A loop lysine, the second of an adjacent pair, stands out in this site on the target, UniProt Q0ATU2, amid arginines and a patch of aromatic and aliphatic side chains. The binder is an antibody Fv, numbered sequentially along each of VH and VL. However plausible, the structures and binding effects here are computed, not measured.

Target sequence: MLDKKARIRTSREYRNVFEKGKRLSGRFLIIYYVENALDNNRFGFITNKKIGMAVIRNRIKRQLRAIVREYQGQVKNKHDIVLVARAGIGKSSFEGMEKDYIAIMKKAGLFARNANKID

Starting design: VH: QVQLVQSGAEVKKPGASVKVSCKASGYTFTSYDINWVRQATGQGLEWMGWMNPDSGNTGYAQKFQGRVTMTRNTSISTAYMELSSLRSEDTAVYYCAKDLSYYETSYFDYWGQGTTVTVSS VL: QSVLTQPPSVSAAPGQKVTISCSGSSSNIGDNYVSWYQQLPGTAPKLLIYDNDKRPSGIPDRFSGSKSGTSATLGITGLQTGDEADYYCGTWDSSLSAEYVFGGGTKLTVL

Folding the sequences together gives this model.
């Protein structure tokens, strides 16, 4: 579970990332990201009701949180990052989501070079 | 400049089908859903469904389930709505609208000009 | 007819203020962000308010929105004759089959 301080919580915080941040699309995910004024990263997760029923959306959110937690030590600090699940994500595997996340975060330049995986 | 340009007016008989097109420009067509909304003369707005142009996935209002099909052709940035088994009650203006589906809400930021479909015998 | 309830019409003189209500339930307005649309006569709807209280670029600040519980309100100050239009609230309904719902619409007349 991501720490409370590492979570984007309010609509205003989400909107700031969408309005001021950069956007990159992957196969299953879109990320929005912007520098913040904190000493840490914050993560947000959006699953649109169009993806499916609440059970499916909640499963996808849990999987994305687990992926983000796995790699959070490799992420450059001082960023607000929102992961948006694309409509086709319900057909993906956990591994497919994970590979997509890694690729898109590398493309964004958000992974620190040689950072070790956090457990 | 985002634009949604719809096909022209249609006159149909009861029991026929109609297919309305919506050509998008000024944005990345596959990045945002297309919704369809209709409005009978002197009546309010009625949401029909959404279509994701990237995946082709759809979600239809229960009222139209089984009669509506929403599709797209990504090579020409065009969305389609087909309504079958038409009745006089389907006489309306049909709109396509672009939405921003990446919040846990949707709102329709750009709308097509509307396509009048008249169903009469 | 409409899941979201709006008054059918409201009216006020130029320069005055009017409010338009939108009443729903916990599964729609209660749980979800509300948007408002303006439809000028003979035109397509236009986004006026999103995320309960935010204005898109180009919408003047005399238009405002708010939400409390299962109700949303559109406020318009400094009324102008060009504000004569139909106004619709809209939001997702979080019930079993997740659908977007509009209010029945409110016709604003500027006297």

Variant 1 combines VH Y32W, D54Y and K98R. Here's what they do to this binder: they leave predicted affinity as poor as before. Despite more aromatic surface in CDR-H1 and CDR-H2, the variant, like the start, has no dependable placement on the target.

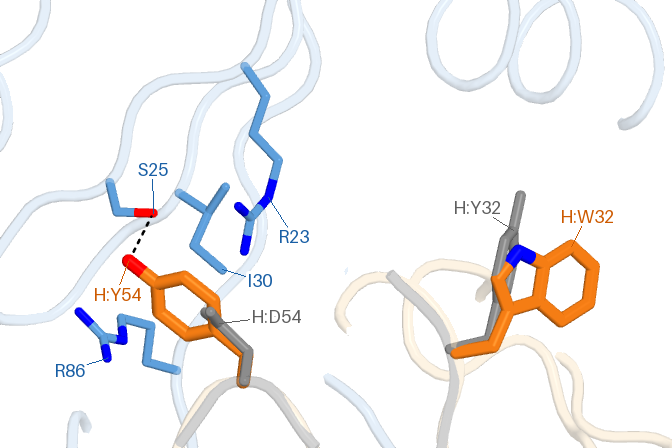
VH D54Y and Y32W near target R23, S25, I30 and R86, with the old binder overlaid on the new pose, old side chains gray, new ones orange and target residues blue. Only one of the repeated predictions is pictured each time, with dashes for its possible hydrogen bonds; a bond that most other predictions lack is treated as absent in the text.

Variant 2 joins VH D54Y and K98R with T105Y in CDR-H3. The likely effect is that predicted binding gets neither stronger nor weaker. The pose stays too uncertain to assign contacts.

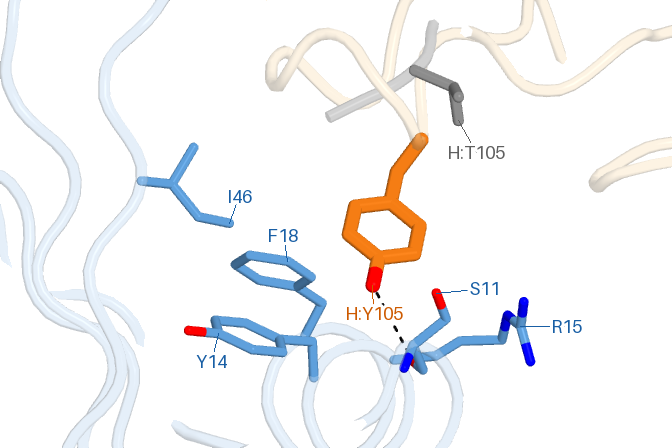
VH T105Y near target S11, Y14, R15, F18 and I46, old binder overlaid on the new pose.

When VL W92S is modeled in variant 3, the complex is unaffected. Trading a bulky CDR-L3 indole for a small hydroxyl still yields no settled interface.

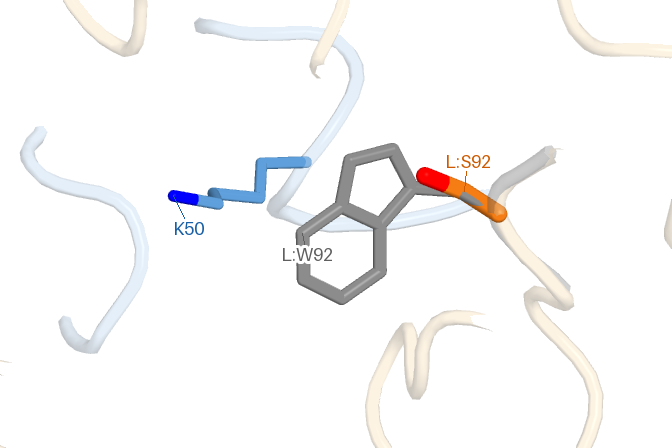
VL W92S near target K50, old binder overlaid on the new pose.

Variant 4 carries VH D54Y, K98R and, in CDR-H3, S106A, which keep predicted affinity unchanged. Again there are no reliable contacts to interpret, and the start remains the running best.

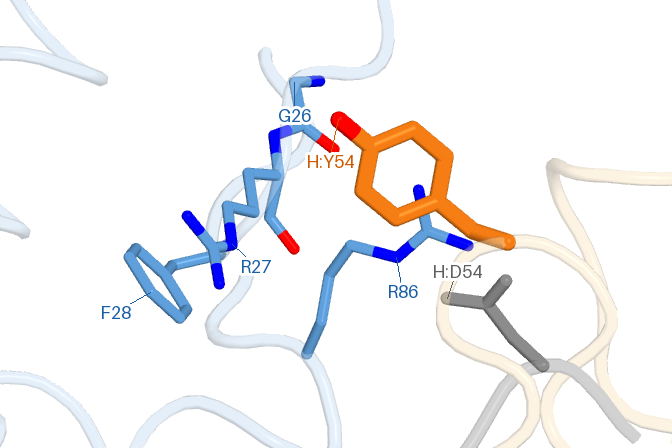
VH D54Y near target G26, R27, F28 and R86.

The likely effect of VH D54Y alone, variant 5, is that predicted binding gets far stronger. A defined pose emerges, with the CDR-H2 tyrosine against target G26 and R27. A ring plausibly suits this loop because glycine exposes the backbone and arginine offers a long surface to lie along. Variants 1, 2 and 4 also contain this tyrosine, so their other substitutions apparently mask its benefit. All share VH K98R, though none isolates it. Variant 5 becomes the running best.

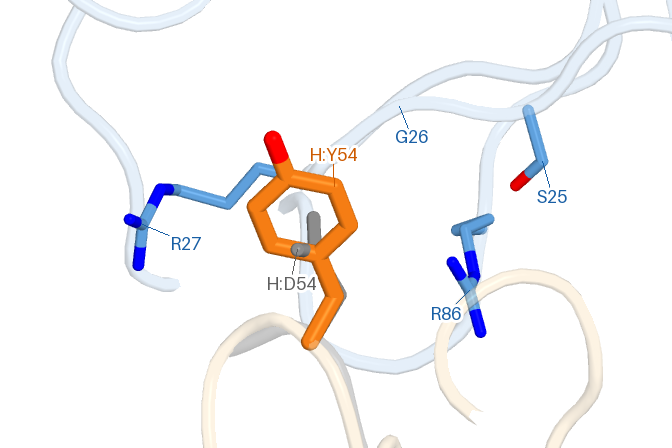
VH D54Y near target S25, G26, R27 and R86, old binder overlaid on the new pose.

When VH S31E and Y54D are modeled in variant 6, the complex is greatly destabilized. Previously, the VH S31 backbone hydrogen-bonds to target R23 and S25, and VH Y54 covers target G26 and R27. Now no reliable pose remains. Reverting the tyrosine could explain this by itself, leaving the glutamate's effect unknown.

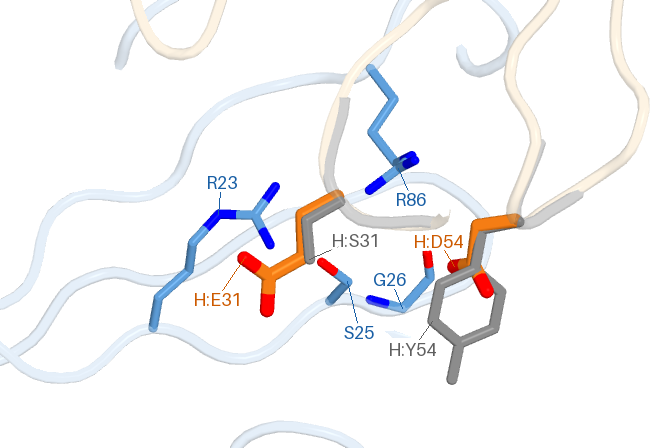
VH S31E and Y54D near target R23, S25, G26 and R86, old binder overlaid on the new pose.

Here's what VH Y32W and Y54D do in variant 7: they lower predicted affinity sharply. The packing of VH Y32 against target R23 disappears along with the defined pose. Since the same reversion is present, this says little about tryptophan. Variant 5 remains the running best.

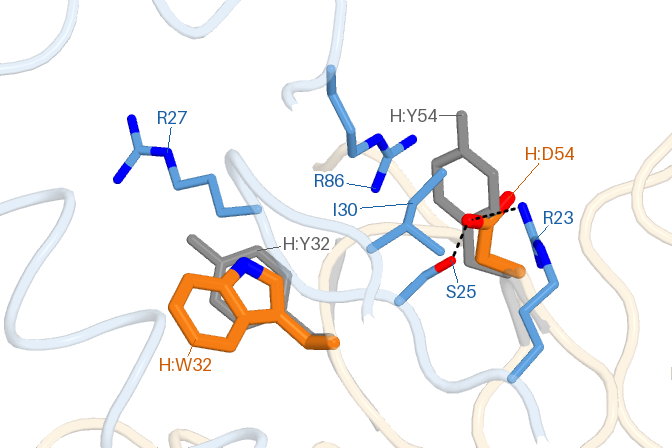
VH Y54D and Y32W near target R23, S25, R27, I30 and R86, old binder overlaid on the new pose.

Variant 8 introduces VH S31G, N57Y, K98R, L100Y and Y110V. The expected effect is that binding gets much stronger. In CDR-H2, VH Y57 gives up asparagine's hydrogen bond to the target G88 backbone but rests against both G88 and K91. VH G31 keeps the backbone bonds to target R23 and S25, which need no side chain. VH Y100 only grazes target Y32, where leucine grazes R23 and Y32, and VH positions 98 and 110 make no lasting contact before or after.

Elsewhere, VH Y102 gains packing against target R15, and the VH T105 backbone bonds to target N48. VH Y103 loses a hydrogen bond to target S11, and VH E104 loses its packing against target I46. CDR-H3 may be seated better, but no single substitution can take the credit. All five enter the running best.

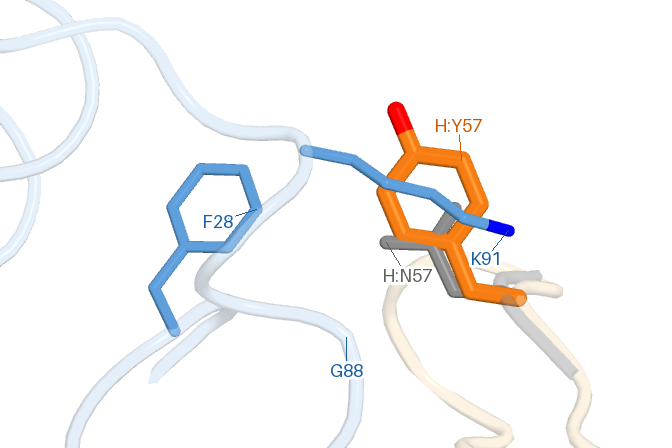
VH N57Y near target F28, G88 and K91.

When VH V110Y and VL E99G are modeled in variant 9, the complex is essentially unaffected. Neither CDR3 position steadily touches the target in either form. The bond from the VH T105 backbone to target N48 is lost, which suggests it is dispensable. Neither substitution is kept.

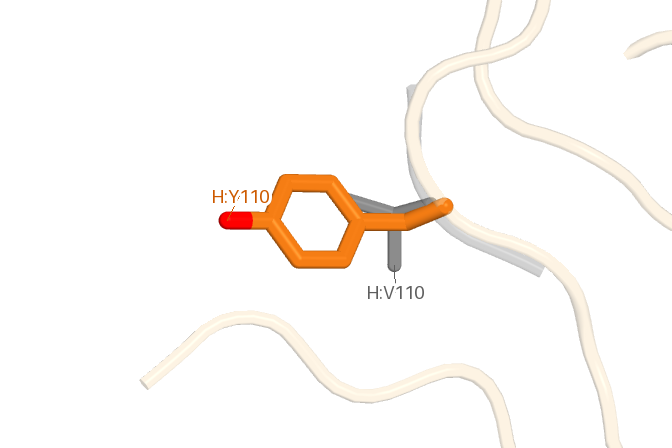
VH V110Y, with no target residue close enough to draw.

Variant 10 pairs VH E104Q with V110Y, and they keep predicted affinity about the same. The CDR-H3 glutamate only brushes target I46 and N48, whereas glutamine settles against I46, perhaps because a neutral amide better tolerates a hydrophobic neighbor. VH Y110 stays out of contact, and the VH T105 bond again drops out. Variant 8 remains the running best.

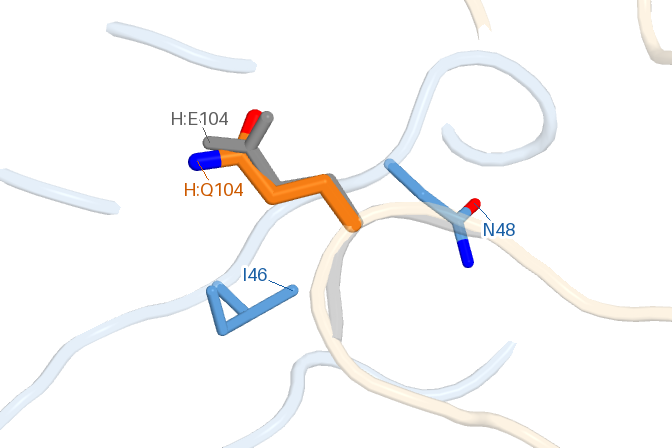
VH E104Q near target I46 and N48.

The likely effect of VL A98Y, variant 11, is that predicted binding gets far weaker. The CDR-L3 alanine sits against target K50. Tyrosine instead lies against target K49, G52 and M53 and hydrogen-bonds to R57 and the G52 backbone. VH W50 gains packing against target K50 and G88, and the VH T58 backbone bonds to target K91.

However, VH Y102 loses its packing against target R15 and E19 and its hydrogen bond to E19. The larger side chain may tilt the Fv away from that helix, at a cost the new contacts cannot repay. Alanine stays.

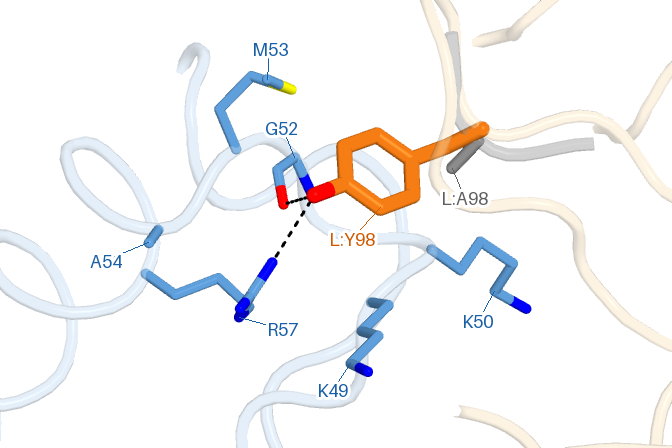
VL A98Y near target K49, K50, G52, M53, A54 and R57.

When VH V110Y and VL D31N are modeled in variant 12, the complex is about as stable as before. The CDR-L1 asparagine keeps the backbone hydrogen bond to target K49 but loses aspartate's salt bridge and packing there. Contacts also lapse between VH S55 and target R27, VH T105 and target N48, and VL S94 and target K49. The salt bridge seems to add little, possibly because water competes for both charges. The running best is unchanged.

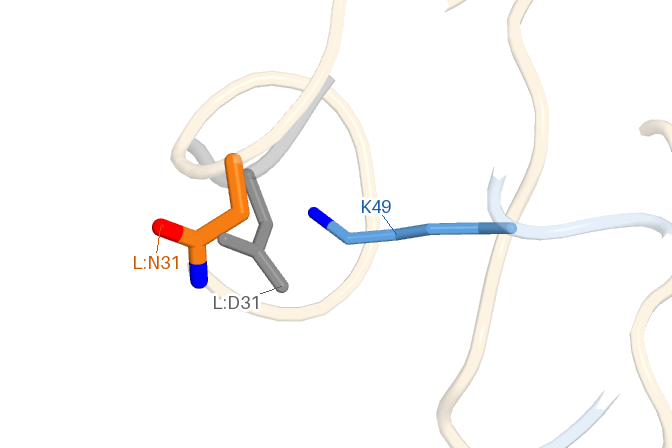
VL D31N near target K49.

Here's what VH S106G and V110Y do in variant 13: they lower predicted affinity greatly. Glycine removes the CDR-H3 serine's hydrogen bond to target K50, and VH Y102 again loses its hold on target R15 and E19. VH Y110 makes no steady contact and is tolerated in variants 9, 10 and 12. A missing hydroxyl and a looser loop are therefore a plausible explanation, though S106G is not tested alone. Both substitutions are dropped.

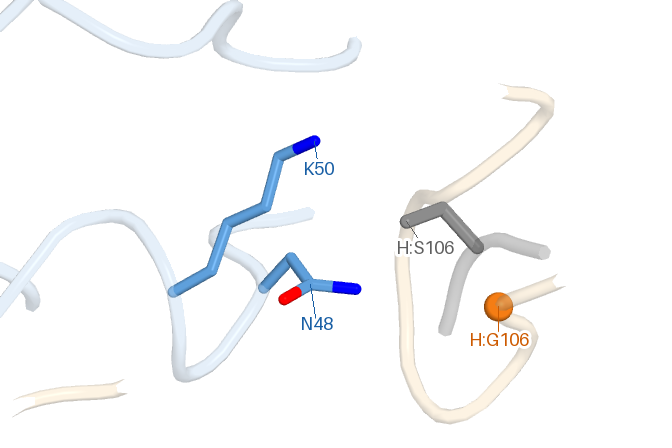
VH S106G near target N48 and K50.

Variant 14 brings VH S55A, Y57E and S101D. The expected effect is that binding gets slightly stronger. VH A55 lies against target R27, as serine does. VH E57 exchanges tyrosine's packing against target G88 and K91 for a salt bridge with R27, while VH W50 picks up contact with target G88. In CDR-H3, VH D101 keeps the backbone bond to target Y32 and adds packing against I30 and V84 and a salt bridge with K50. Acidic side chains plausibly complement this basic surface, although the separate contributions are unresolved. All three are carried forward.

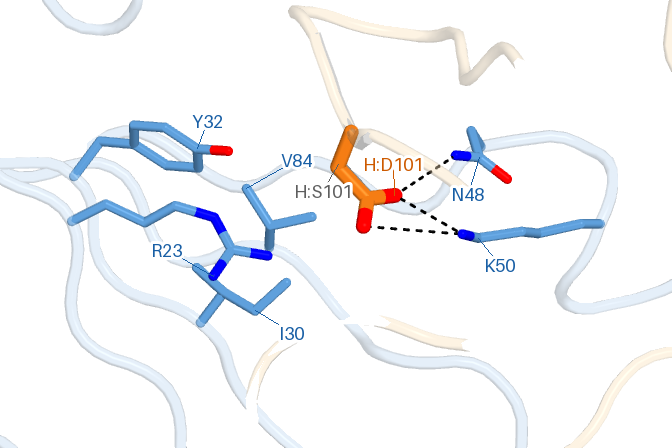
VH S101D near target R23, I30, Y32, N48, K50 and V84.

Variant 14 is the overall best, with a confidently modeled interface and far stronger predicted binding than the start. Its net substitutions are VH S31G, D54Y, S55A, N57E, K98R, L100Y, S101D and Y110V, with VL unchanged.

Final design: VH: QVQLVQSGAEVKKPGASVKVSCKASGYTFTGYDINWVRQATGQGLEWMGWMNPYAGETGYAQKFQGRVTMTRNTSISTAYMELSSLRSEDTAVYYCARDYDYYETSYFDVWGQGTTVTVSS VL: QSVLTQPPSVSAAPGQKVTISCSGSSSNIGDNYVSWYQQLPGTAPKLLIYDNDKRPSGIPDRFSGSKSGTSATLGITGLQTGDEADYYCGTWDSSLSAEYVFGGGTKLTVL

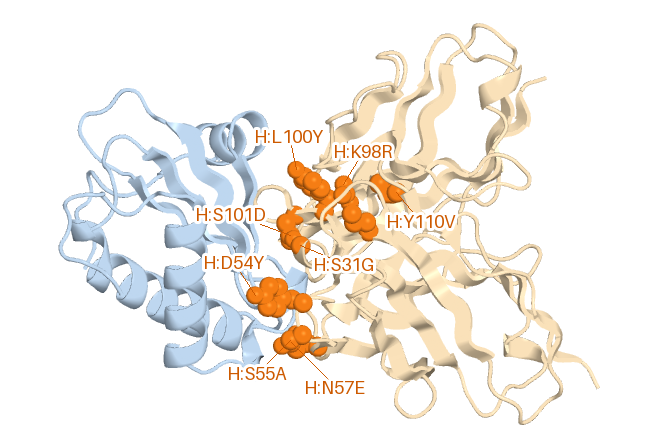
The whole final complex, with the target pale blue, the binder pale orange and side chains that differ from the start as orange spheres.

The predictions favor a binder that brings aromatic packing and well-placed acids to this basic site. The clearest preference is for tyrosine at VH 54, against target G26 and R27. VH Y102 and Y103 cover the target helix from S11 to E19. Target K50 is surrounded by the carboxylates of VH D99 and D101 and the nonpolar side chains of VL W92 and A98. Further acids pair with arginines: VH D33 with target R86, VH E57 with target R27, and VL D51 with target R15. Most of these roles rest on modeled contacts rather than isolated substitutions.

The predictions also favor keeping a small residue at VL 98 and probably serine at VH 106, while VH 104, VH 110, VL 31 and VL 99 tolerate the alternatives tried. They argue against aspartate at VH 54, even beside an arginine, and against gaining contacts elsewhere at the price of lifting VH Y102 off target R15 and E19.